This site on polyhydroxyalkanoic acid synthase from Comamonas poses a problem of mixed chemistry. Its helices display a greasy patch of phenylalanine, leucine, isoleucine and methionine beside lysines, glutamines and a glutamate, so a binder meets nonpolar and charged surfaces at once.

The target sequence is: MSQILIERQHALGLPVVRQHAQTWASKASDKFGVQCRYEAGDQQDVLHFEGNGIEGQLHVTETQLRLQAQLGFLAAMFQDQIEAKLNAQFDEMLQAA

The starting design, an 87-residue minibinder, is: SNLTRKERIQRRINKINDIDDDLFVISLTAKAIIPILKMIIEFDRKNGKGGKYEKEKKKLIKILEKIAKIADKLMEILKKIKNKLKQ

Predicted starting complex, target first:
Amino acid sequence: MSQILIERQHALGLPVVRQHAQTWASKASDKFGVQCRYEAGDQQDVLHFEGNGIEGQLHVTETQLRLQAQLGFLAAMFQDQIEAKLNAQFDEMLQAA
Amino acid sequence: SNLTRKERIQRRINKINDIDDDLFVISLTAKAIIPILKMIIEFDRKNGKGGKYEKEKKKLIKILEKIAKIADKLMEILKKIKNKLKQ
């Protein structure tokens, strides 16, 4: 089973990065056909996503973003391209602060 | 308008990212269809049906390869434009 793990540190704080993560989730749903469910918490938010051969979670805290995604067979054939895209999206998300 | 220079540049980057996302979907979709077509061609050959519409399927594979290549090239161009905006 193919897996993508991405971790980023940030200094934006939970309220700001939560807004960015929710925007990212909306784009994931609209453009990539992935179903998203966002669960906000006191110290940590969890975004669940699944669809088109990709499923996983994005953990959002005061100082960290952590993505864990599992790829189905067809998606795994393009793991390098998917991982590169995700890394670029997170770089853009944290740079736009 | 009321936007700062930084905010105007970020809006341009956001538009580029939106187009880049669409190109990524186009490229990956085209690339994903190719192995499916190849599997169908191989299945037909093994079942004594080789040649029926095989030429059309191979032509479609070539078209999909070209579409993916064009989309990838456009994404590289957008990356260069975005890098210049961030300077």
């Amino acid at each position: 089973m193919s897996q993508i793990l991405i971790e980023r540190q940030h200094a934006l704080g939970l309220p700001v990065v939560r807004q960015h993560a929710q925007t990212w989730a909306s784009k994931a749903s609209d453009k990539f056909g992935v179903q998203c469910r966002y669960e906000a918490g006191d110290q940590q938010d969890v975004l669940h996503f699944e669809g088109n051969g990709i499923e996983g979670q994005l953990h959002v805290t005061e100082t960290q973003l952590r993505l864990q995604a599992q790829l189905g067979f067809l998606a795994a054939m393009f793991q390098d391209q998917i991982e590169a895209k995700l890394n670029a999206q997170f770089d853009e998300m944290l740079q736009a602060a | 308008s009321n936007l700062t220079r930084k905010e105007r540049i970020q809006r341009r980057i956001n538009k580029i990212n939106d187009i880049d996302d669409d190109l990524f979907v186009i490229s990956l979709t085209a690339k994903a269809i190719i192995p499916i077509l190849k599997m169908i061609i191989e299945f037909d050959r093994k079942n004594g049906k080789g040649g029926k519409y095989e030429k059309e399927k191979k032509k479609l594979i070539k078209i999909l390869e070209k579409i993916a290549k064009i989309a990838d090239k456009l994404m590289e161009i957008l990356k260069k434009i975005k890098n210049k905006l961030k300077q």

All structures and all shifts in binding described here are computed predictions, unconfirmed by measurement. Each trial mutates the current lead, initially the starting design, and is compared with it.

## Trial 1

Q: What does D20Y/K82H do to the starting design?

A: Predicted affinity is much lower. Binder Asp20, in helix 1, normally forms a salt bridge with target Lys85, and binder Lys82, in helix 2, forms one with target Glu92. The variant cannot be placed reliably on the target. Losing these charge pairs is a plausible cause, though their effects cannot be separated.

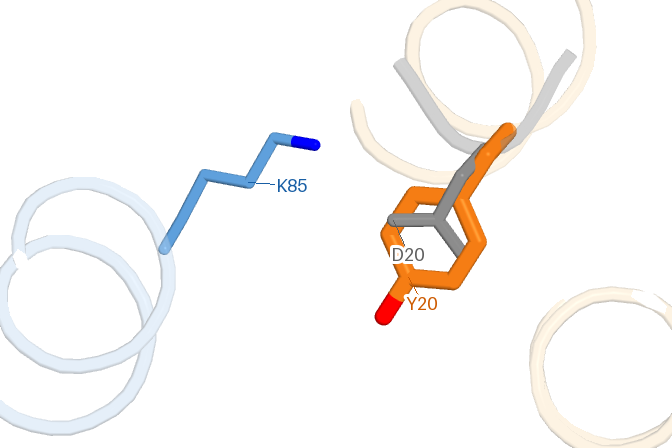
D20Y is shown near target Lys85, with the old side chain gray, the new one orange and the target residue blue. Throughout, dashed lines are the polar contacts of just the one model drawn; a bond that most other predictions lack is treated as absent in the text.

## Trial 2

Q: How does K15I/F43A, in helix 1, fare?

A: Predicted affinity is about the same. Neither binder position keeps a contact with the target before or after mutation, which probably explains why a charge and an aromatic ring can both go.

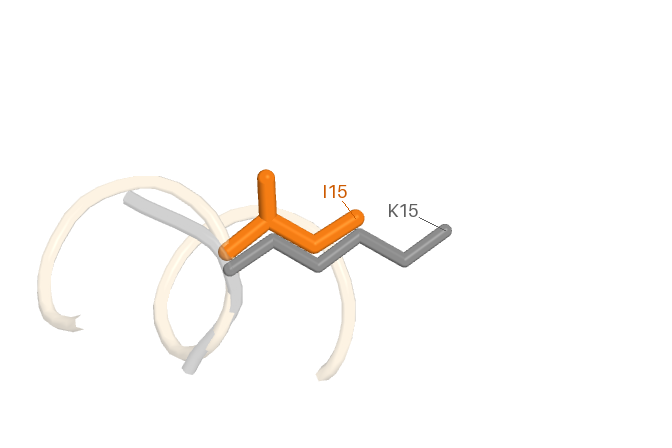
K15I is shown, with no target residue close enough to draw.

## Trial 3

Q: What follows from F43Y/E65Q, one mutation in each helix?

A: Predicted affinity hardly moves. The added hydroxyl and the neutralized acid both lie outside the interface. Binder Ala32 loses its contact with target Phe78, at no evident cost.

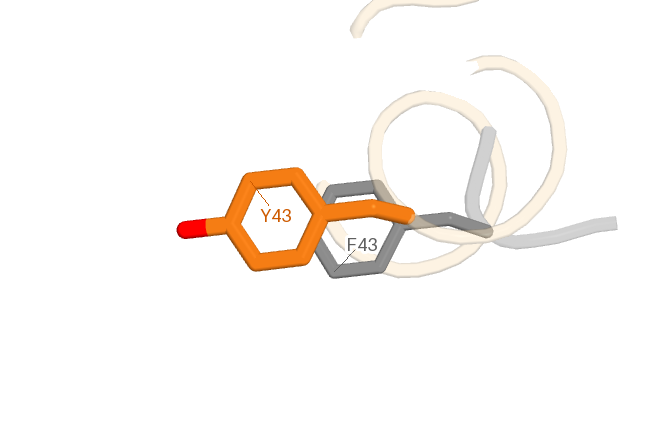
F43Y appears without any nearby target residue.

## Trial 4

Q: What happens when K31R/K82R turns two binder lysines into arginines?

A: Predicted affinity is lower. Binder Lys31 lies against target Phe78 and hydrogen-bonds to target Gln81, whereas arginine keeps only the packing. Binder Arg82 does not retain the salt bridge to target Glu92. Since charge is conserved, side-chain geometry seems to matter at one or both positions.

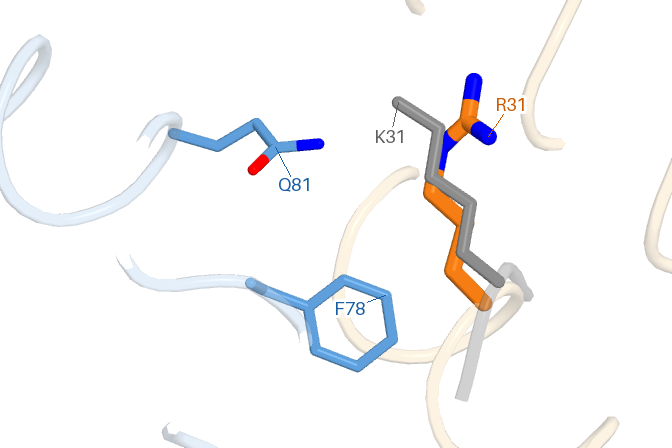
Binder K31R is drawn with target Phe78 and Gln81.

## Trial 5

Q: How does the binder respond to D18E/D20W?

A: Its predicted affinity is far lower, and no dependable binding arrangement emerges. In the current lead, Asp18 makes a salt bridge and a backbone hydrogen bond with target Lys31, while Asp20 pairs with target Lys85. Lengthening one acid and replacing the other with a bulky indole may upset this charge matching.

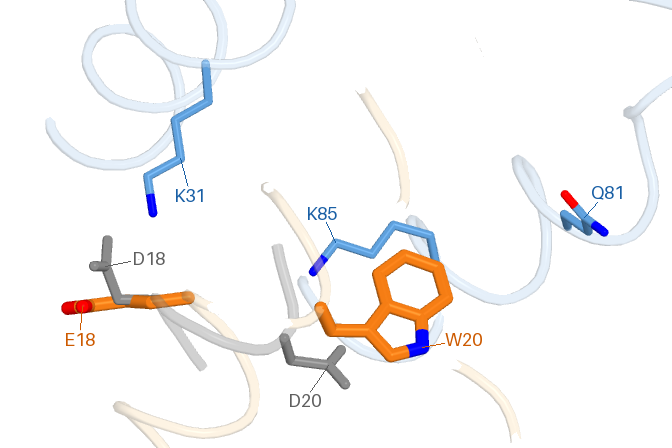
D18E/D20W is shown with target Lys31, Gln81 and Lys85.

## Trial 6

Q: What is the effect of F24Y/L28H, midway along helix 1?

A: Predicted affinity drops sharply. Binder Phe24 ordinarily nestles among target Phe32, Gln81, Ile82 and Lys85, and binder Leu28 rests on target Phe78 and Ile82. The variant's position on the target is uncertain. Both mutations bring polar groups to a largely greasy surface, where burying them is probably costly.

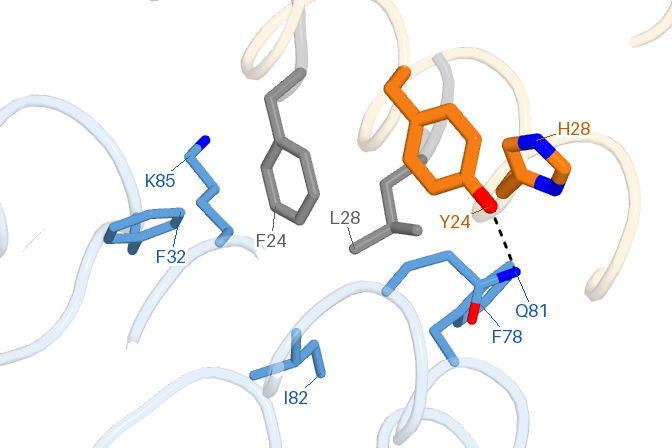
F24Y/L28H appears among target Phe32, Phe78, Gln81, Ile82 and Lys85.

## Trial 7

Q: Where does K31D/K82I leave the design?

A: It leaves predicted affinity lower. Binder Asp31 still touches target Phe78 but lacks the hydrogen bond to target Gln81, and uncharged binder Ile82 cannot pair with target Glu92. Binder Pro35 also loses contact with target Met77. The same two polar links disappear in the arginine trial, suggesting that at least one contributes.

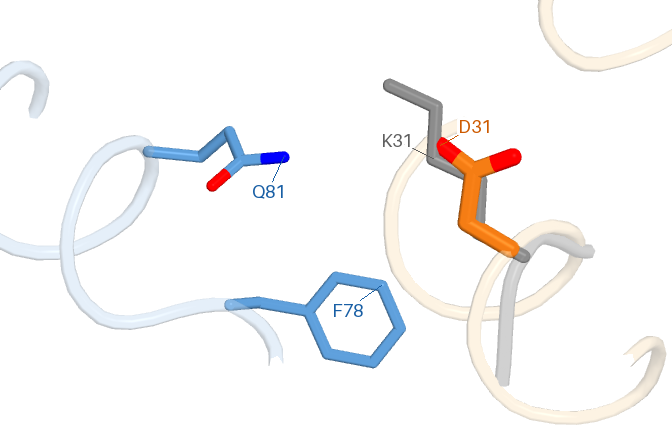
Binder K31D is shown beside target Phe78 and Gln81.

## Trial 8

Q: What comes of I13V/L28E?

A: Predicted affinity is much lower, with no trustworthy model of the complex. Binder Ile13 only grazes target Glu92, whereas binder Leu28 covers target Phe78 and Ile82. The likelier culprit is therefore glutamate, whose charge would have to shed water to sit on those nonpolar residues.

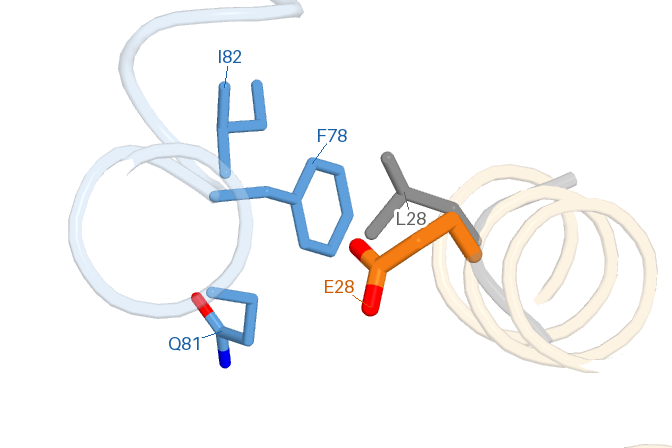
L28E is drawn with target Phe78, Gln81 and Ile82.

## Trial 9

Q: V25A/A32M shortens one helix 1 side chain and lengthens another. What is the result?

A: Predicted affinity is higher, and this variant becomes the current lead. Binder Ala25 keeps valine's contact with target Phe32. Binder Met32 touches target Leu74 and Phe78, as alanine does, and also reaches Ala75, so its flexible chain may fill the patch better. Elsewhere, binder Pro35 and Ile36 gain contact with target Leu74, and binder Asp21 leaves target Phe32 and hydrogen-bonds to target Gln89. This trial alone cannot assign the gain to either mutation.

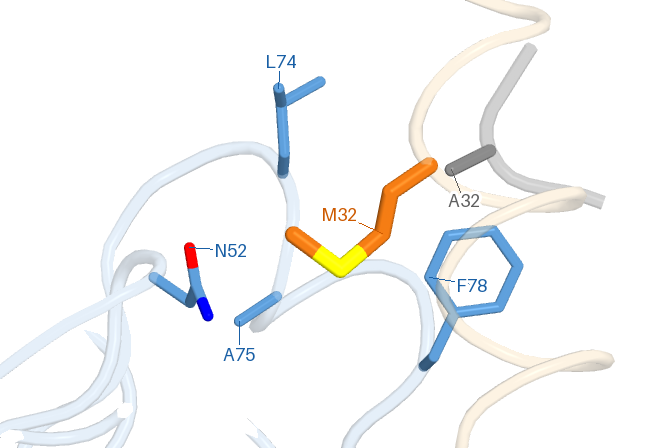
A32M is shown with target Asn52, Leu74, Ala75 and Phe78.

## Trial 10

Q: What happens when A25I/L28F enlarges two nonpolar side chains?

A: Predicted affinity is far lower. Binder Ile25 touches target Lys31 as well as Phe32, and binder Phe28 keeps leucine's partners, target Phe78 and Ile82. However, binder Asp21 loses its hydrogen bond to target Gln89, although it gains a salt bridge to target Lys27, and binder Pro35 leaves target Leu74. The extra bulk may shift how the helix sits.

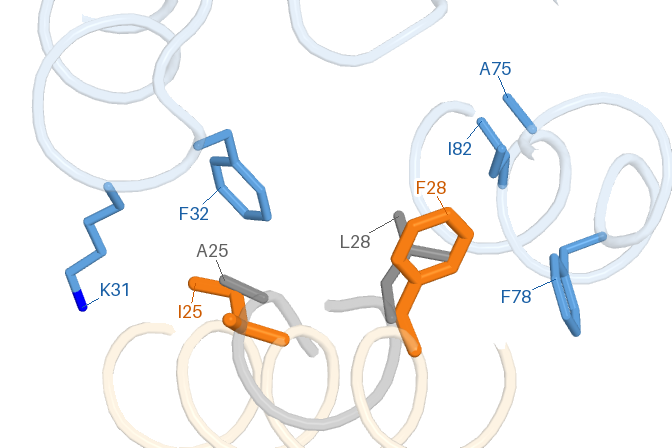
A25I/L28F appears with target Lys31, Phe32, Ala75, Phe78 and Ile82.

## Trial 11

Q: How does A25V/K38E compare with the current lead?

A: The two are about level in predicted affinity, so Ala25 stays. Binder Val25 touches target Phe32 and adds Lys31, while binder position 38 makes no lasting contact with either charge. Since valine returns without evident cost, Met32 is the likelier source of the earlier gain.

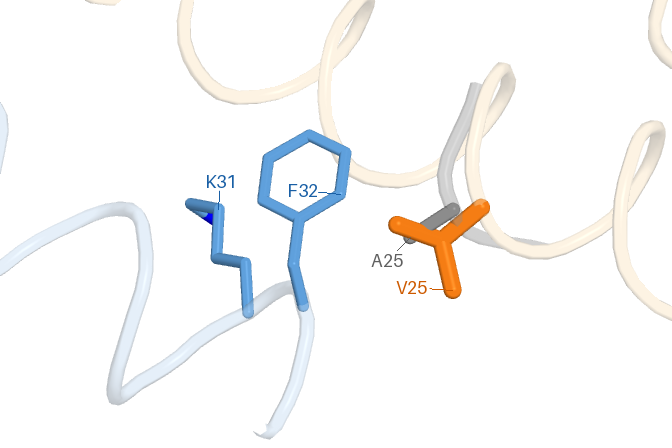
A25V is drawn beside target Lys31 and Phe32.

## Trial 12

Q: What if D21W/K31L replaces two charged binder residues with hydrophobic ones?

A: Predicted affinity is essentially unchanged, and neither mutation is kept. Binder Trp21 gives up aspartate's salt bridge to target Lys85 and hydrogen bond to Gln89, but spreads across target Trp24, Lys27, Ala28, Lys31 and Gln89. Binder Leu31 stays on target Phe78 without bonding to Gln81. New packing may roughly offset the lost polar links.

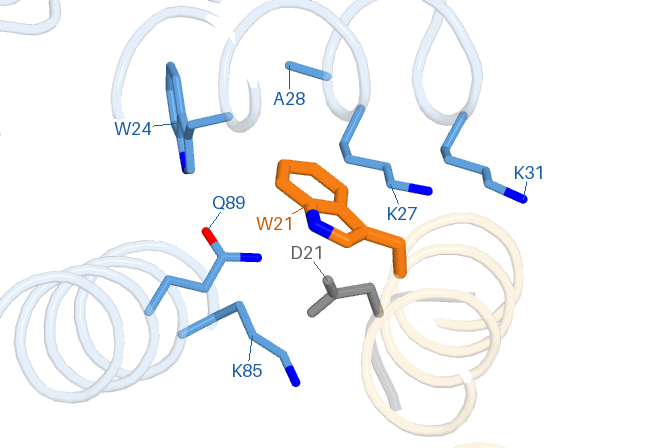
D21W is shown among target Trp24, Lys27, Ala28, Lys31, Lys85 and Gln89.

## Trial 13

Q: How do the neighbouring mutations D20E/D21Y turn out?

A: They give a much lower predicted affinity. Binder Glu20 loses aspartate's salt bridge to target Lys85 and lies near target Glu92, where like charges probably repel. Binder Lys86 also loses its bridge to that glutamate. Binder Tyr21 trades polar links for broad packing, much as the tolerated tryptophan does, so suspicion falls mainly on Glu20.

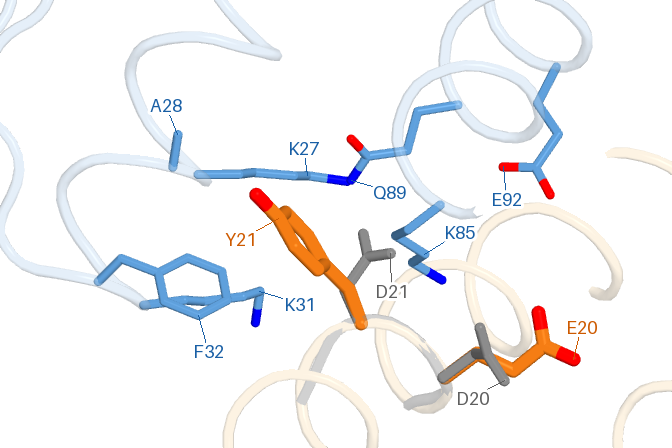
D20E/D21Y appears with target residues including Lys31, Lys85, Gln89 and Glu92.

## Trial 14

Q: What does F24Q/A25V do?

A: Predicted affinity falls steeply, and the variant finds no convincing placement. Binder Val25 is tolerated earlier, which points to the loss of binder Phe24. A polar glutamine is presumably a poor substitute for a ring lying against target Phe32 and Ile82.

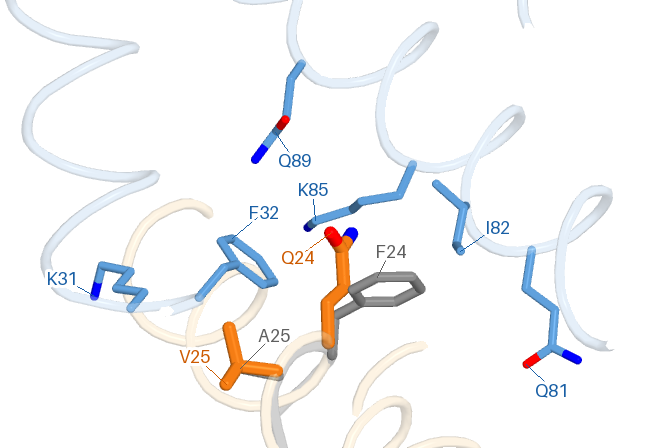
F24Q/A25V is laid onto the current lead's pose, beside target Lys31, Phe32, Gln81, Ile82, Lys85 and Gln89.

## Trial 15

Q: What about A25V/K31I?

A: Predicted affinity is much lower. Binder Val25 still meets target Phe32, and binder Ile31 meets target Phe78 but cannot hydrogen-bond to Gln81. Binder Pro35 and Ile36 part from target Leu74, and binder Asp21 loses its bond to target Gln89. The leucine variant also lacks the Gln81 bond yet holds level, so that loss alone seems insufficient. Isoleucine's branching near the backbone may disturb the fit.

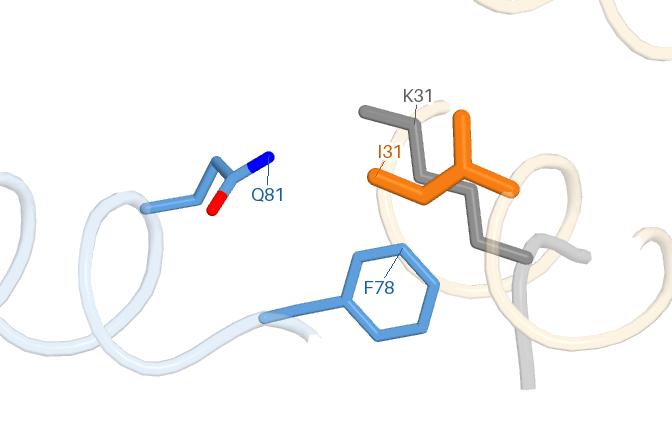
Binder K31I is drawn with target Phe78 and Gln81.

## Trial 16

Q: How does P35A/K86R affect the design?

A: Predicted affinity is higher, and both mutations join the current lead. Binder Ala35 keeps proline's contact with target Met77, though not Leu74, and binder Met39 now reaches target Phe73. In helix 2, binder Arg86 preserves the salt bridge to target Glu92. Removing proline may make helix 1 more regular, but arginine could also contribute.

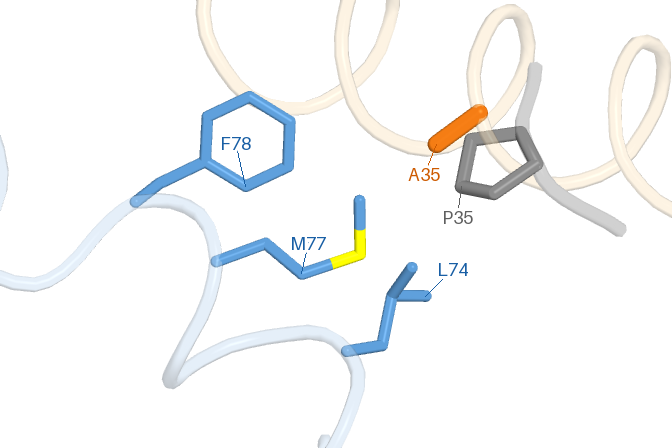
P35A is shown near target Leu74, Met77 and Phe78.

## Trial 17

Q: What does A25I/L28F do with Ala35 and Arg86 now in the binder?

A: Predicted affinity is again lower, though by less. Binder Ile25 adds target Lys31 to its Phe32 contact, and binder Phe28 stays on target Phe78 and Ile82. Meanwhile, binder Phe24 loses target Ile82, and binder Asp21 loses target Lys31 and Gln89. Crowding by one or both larger residues would fit both trials.

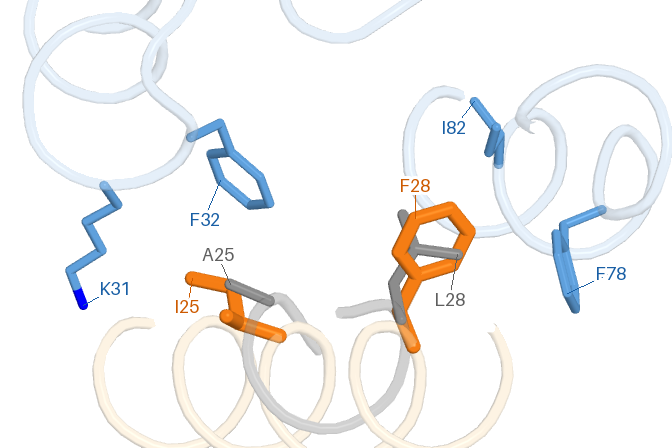
A25I/L28F is drawn with target Lys31, Phe32, Phe78 and Ile82.

## Trial 18

Q: What results when A25S/F43Y adds two hydroxyl groups?

A: There is little change in predicted affinity, and the current lead stands. Binder Ser25 keeps the contact with target Phe32 and hydrogen-bonds to the backbone of target Lys31, while binder position 43 remains off the interface. The new bond may only repay the cost of taking the hydroxyl out of water.

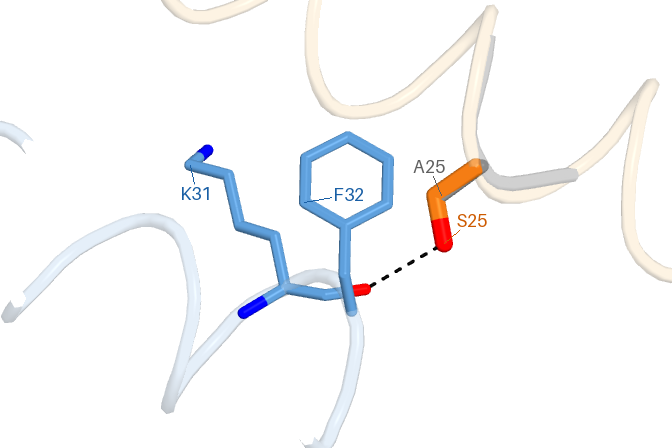
A25S appears beside target Lys31 and Phe32.

## Trial 19

Q: How does A35V/E65Q fare?

A: Predicted affinity stays about the same, so neither mutation is adopted. Binder Val35 touches target Leu74 and Phe78 in addition to Met77, and binder position 65 still has no stable partner on the target. The contacts do not explain why the extra packing brings no gain.

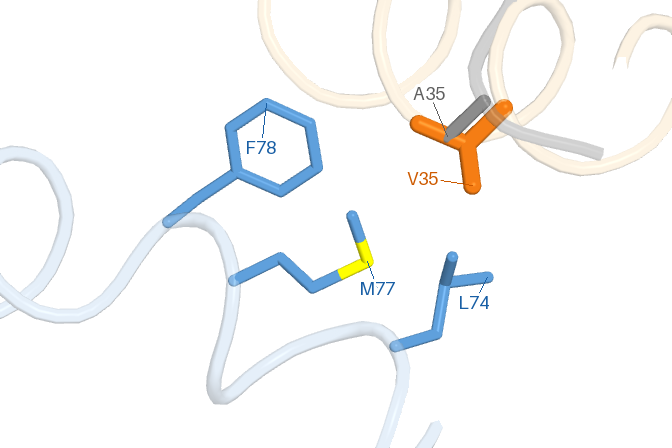
A35V is shown with target Leu74, Met77 and Phe78.

## What the predictions favor

The best design overall comes from trial 16 and carries V25A/A32M/P35A/K86R. Its predicted affinity is far higher than the starting design's, and its interface is modelled with confidence.

Its sequence is: SNLTRKERIQRRINKINDIDDDLFAISLTAKMIIAILKMIIEFDRKNGKGGKYEKEKKKLIKILEKIAKIADKLMEILKKIKNKLRQ

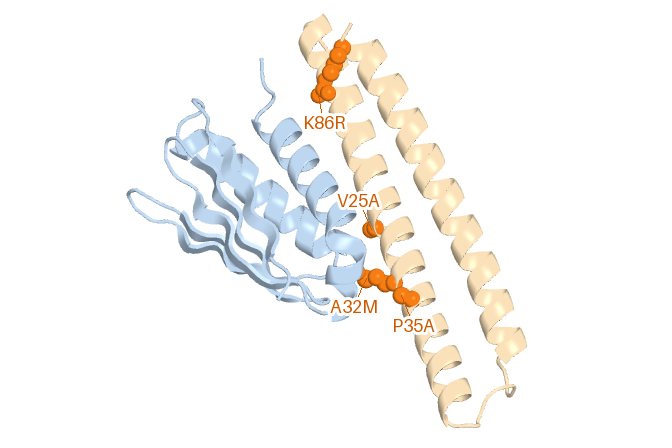
The final complex shows the target in pale blue, the binder in pale orange and the side chains that differ from the start as orange spheres.

The predictions favor a helix with a closely fitted nonpolar face. Binder Phe24 and Leu28 form its centre, against target Phe32, Phe78 and Ile82. Binder Met32, Ala35, Ile36 and Met39 extend it over target Phe73, Leu74, Ala75 and Met77. Modest side chains suit binder position 25 (alanine, serine or valine) and position 35 (alanine or valine).

Around that face, they favor complementary charges. Binder Asp18 and Asp22 pair with target Lys31, and binder Asp20 and Asp21 with target Lys85, although position 21 can also accommodate tryptophan. Binder Asn17, Lys82 and Arg86 engage target Glu92, while binder Lys31 both covers target Phe78 and bonds to target Gln81.

Because the mutations come in pairs, warnings about single residues remain inferences. On the binder, the predictions argue against polar or charged groups at 24 and 28, added bulk at 25 and 28 together, isoleucine at 31, and replacing Asp20 or Lys82, even with a residue of the same charge. The mutations tried away from the interface, at 15, 38, 43 and 65, bring no predicted gain.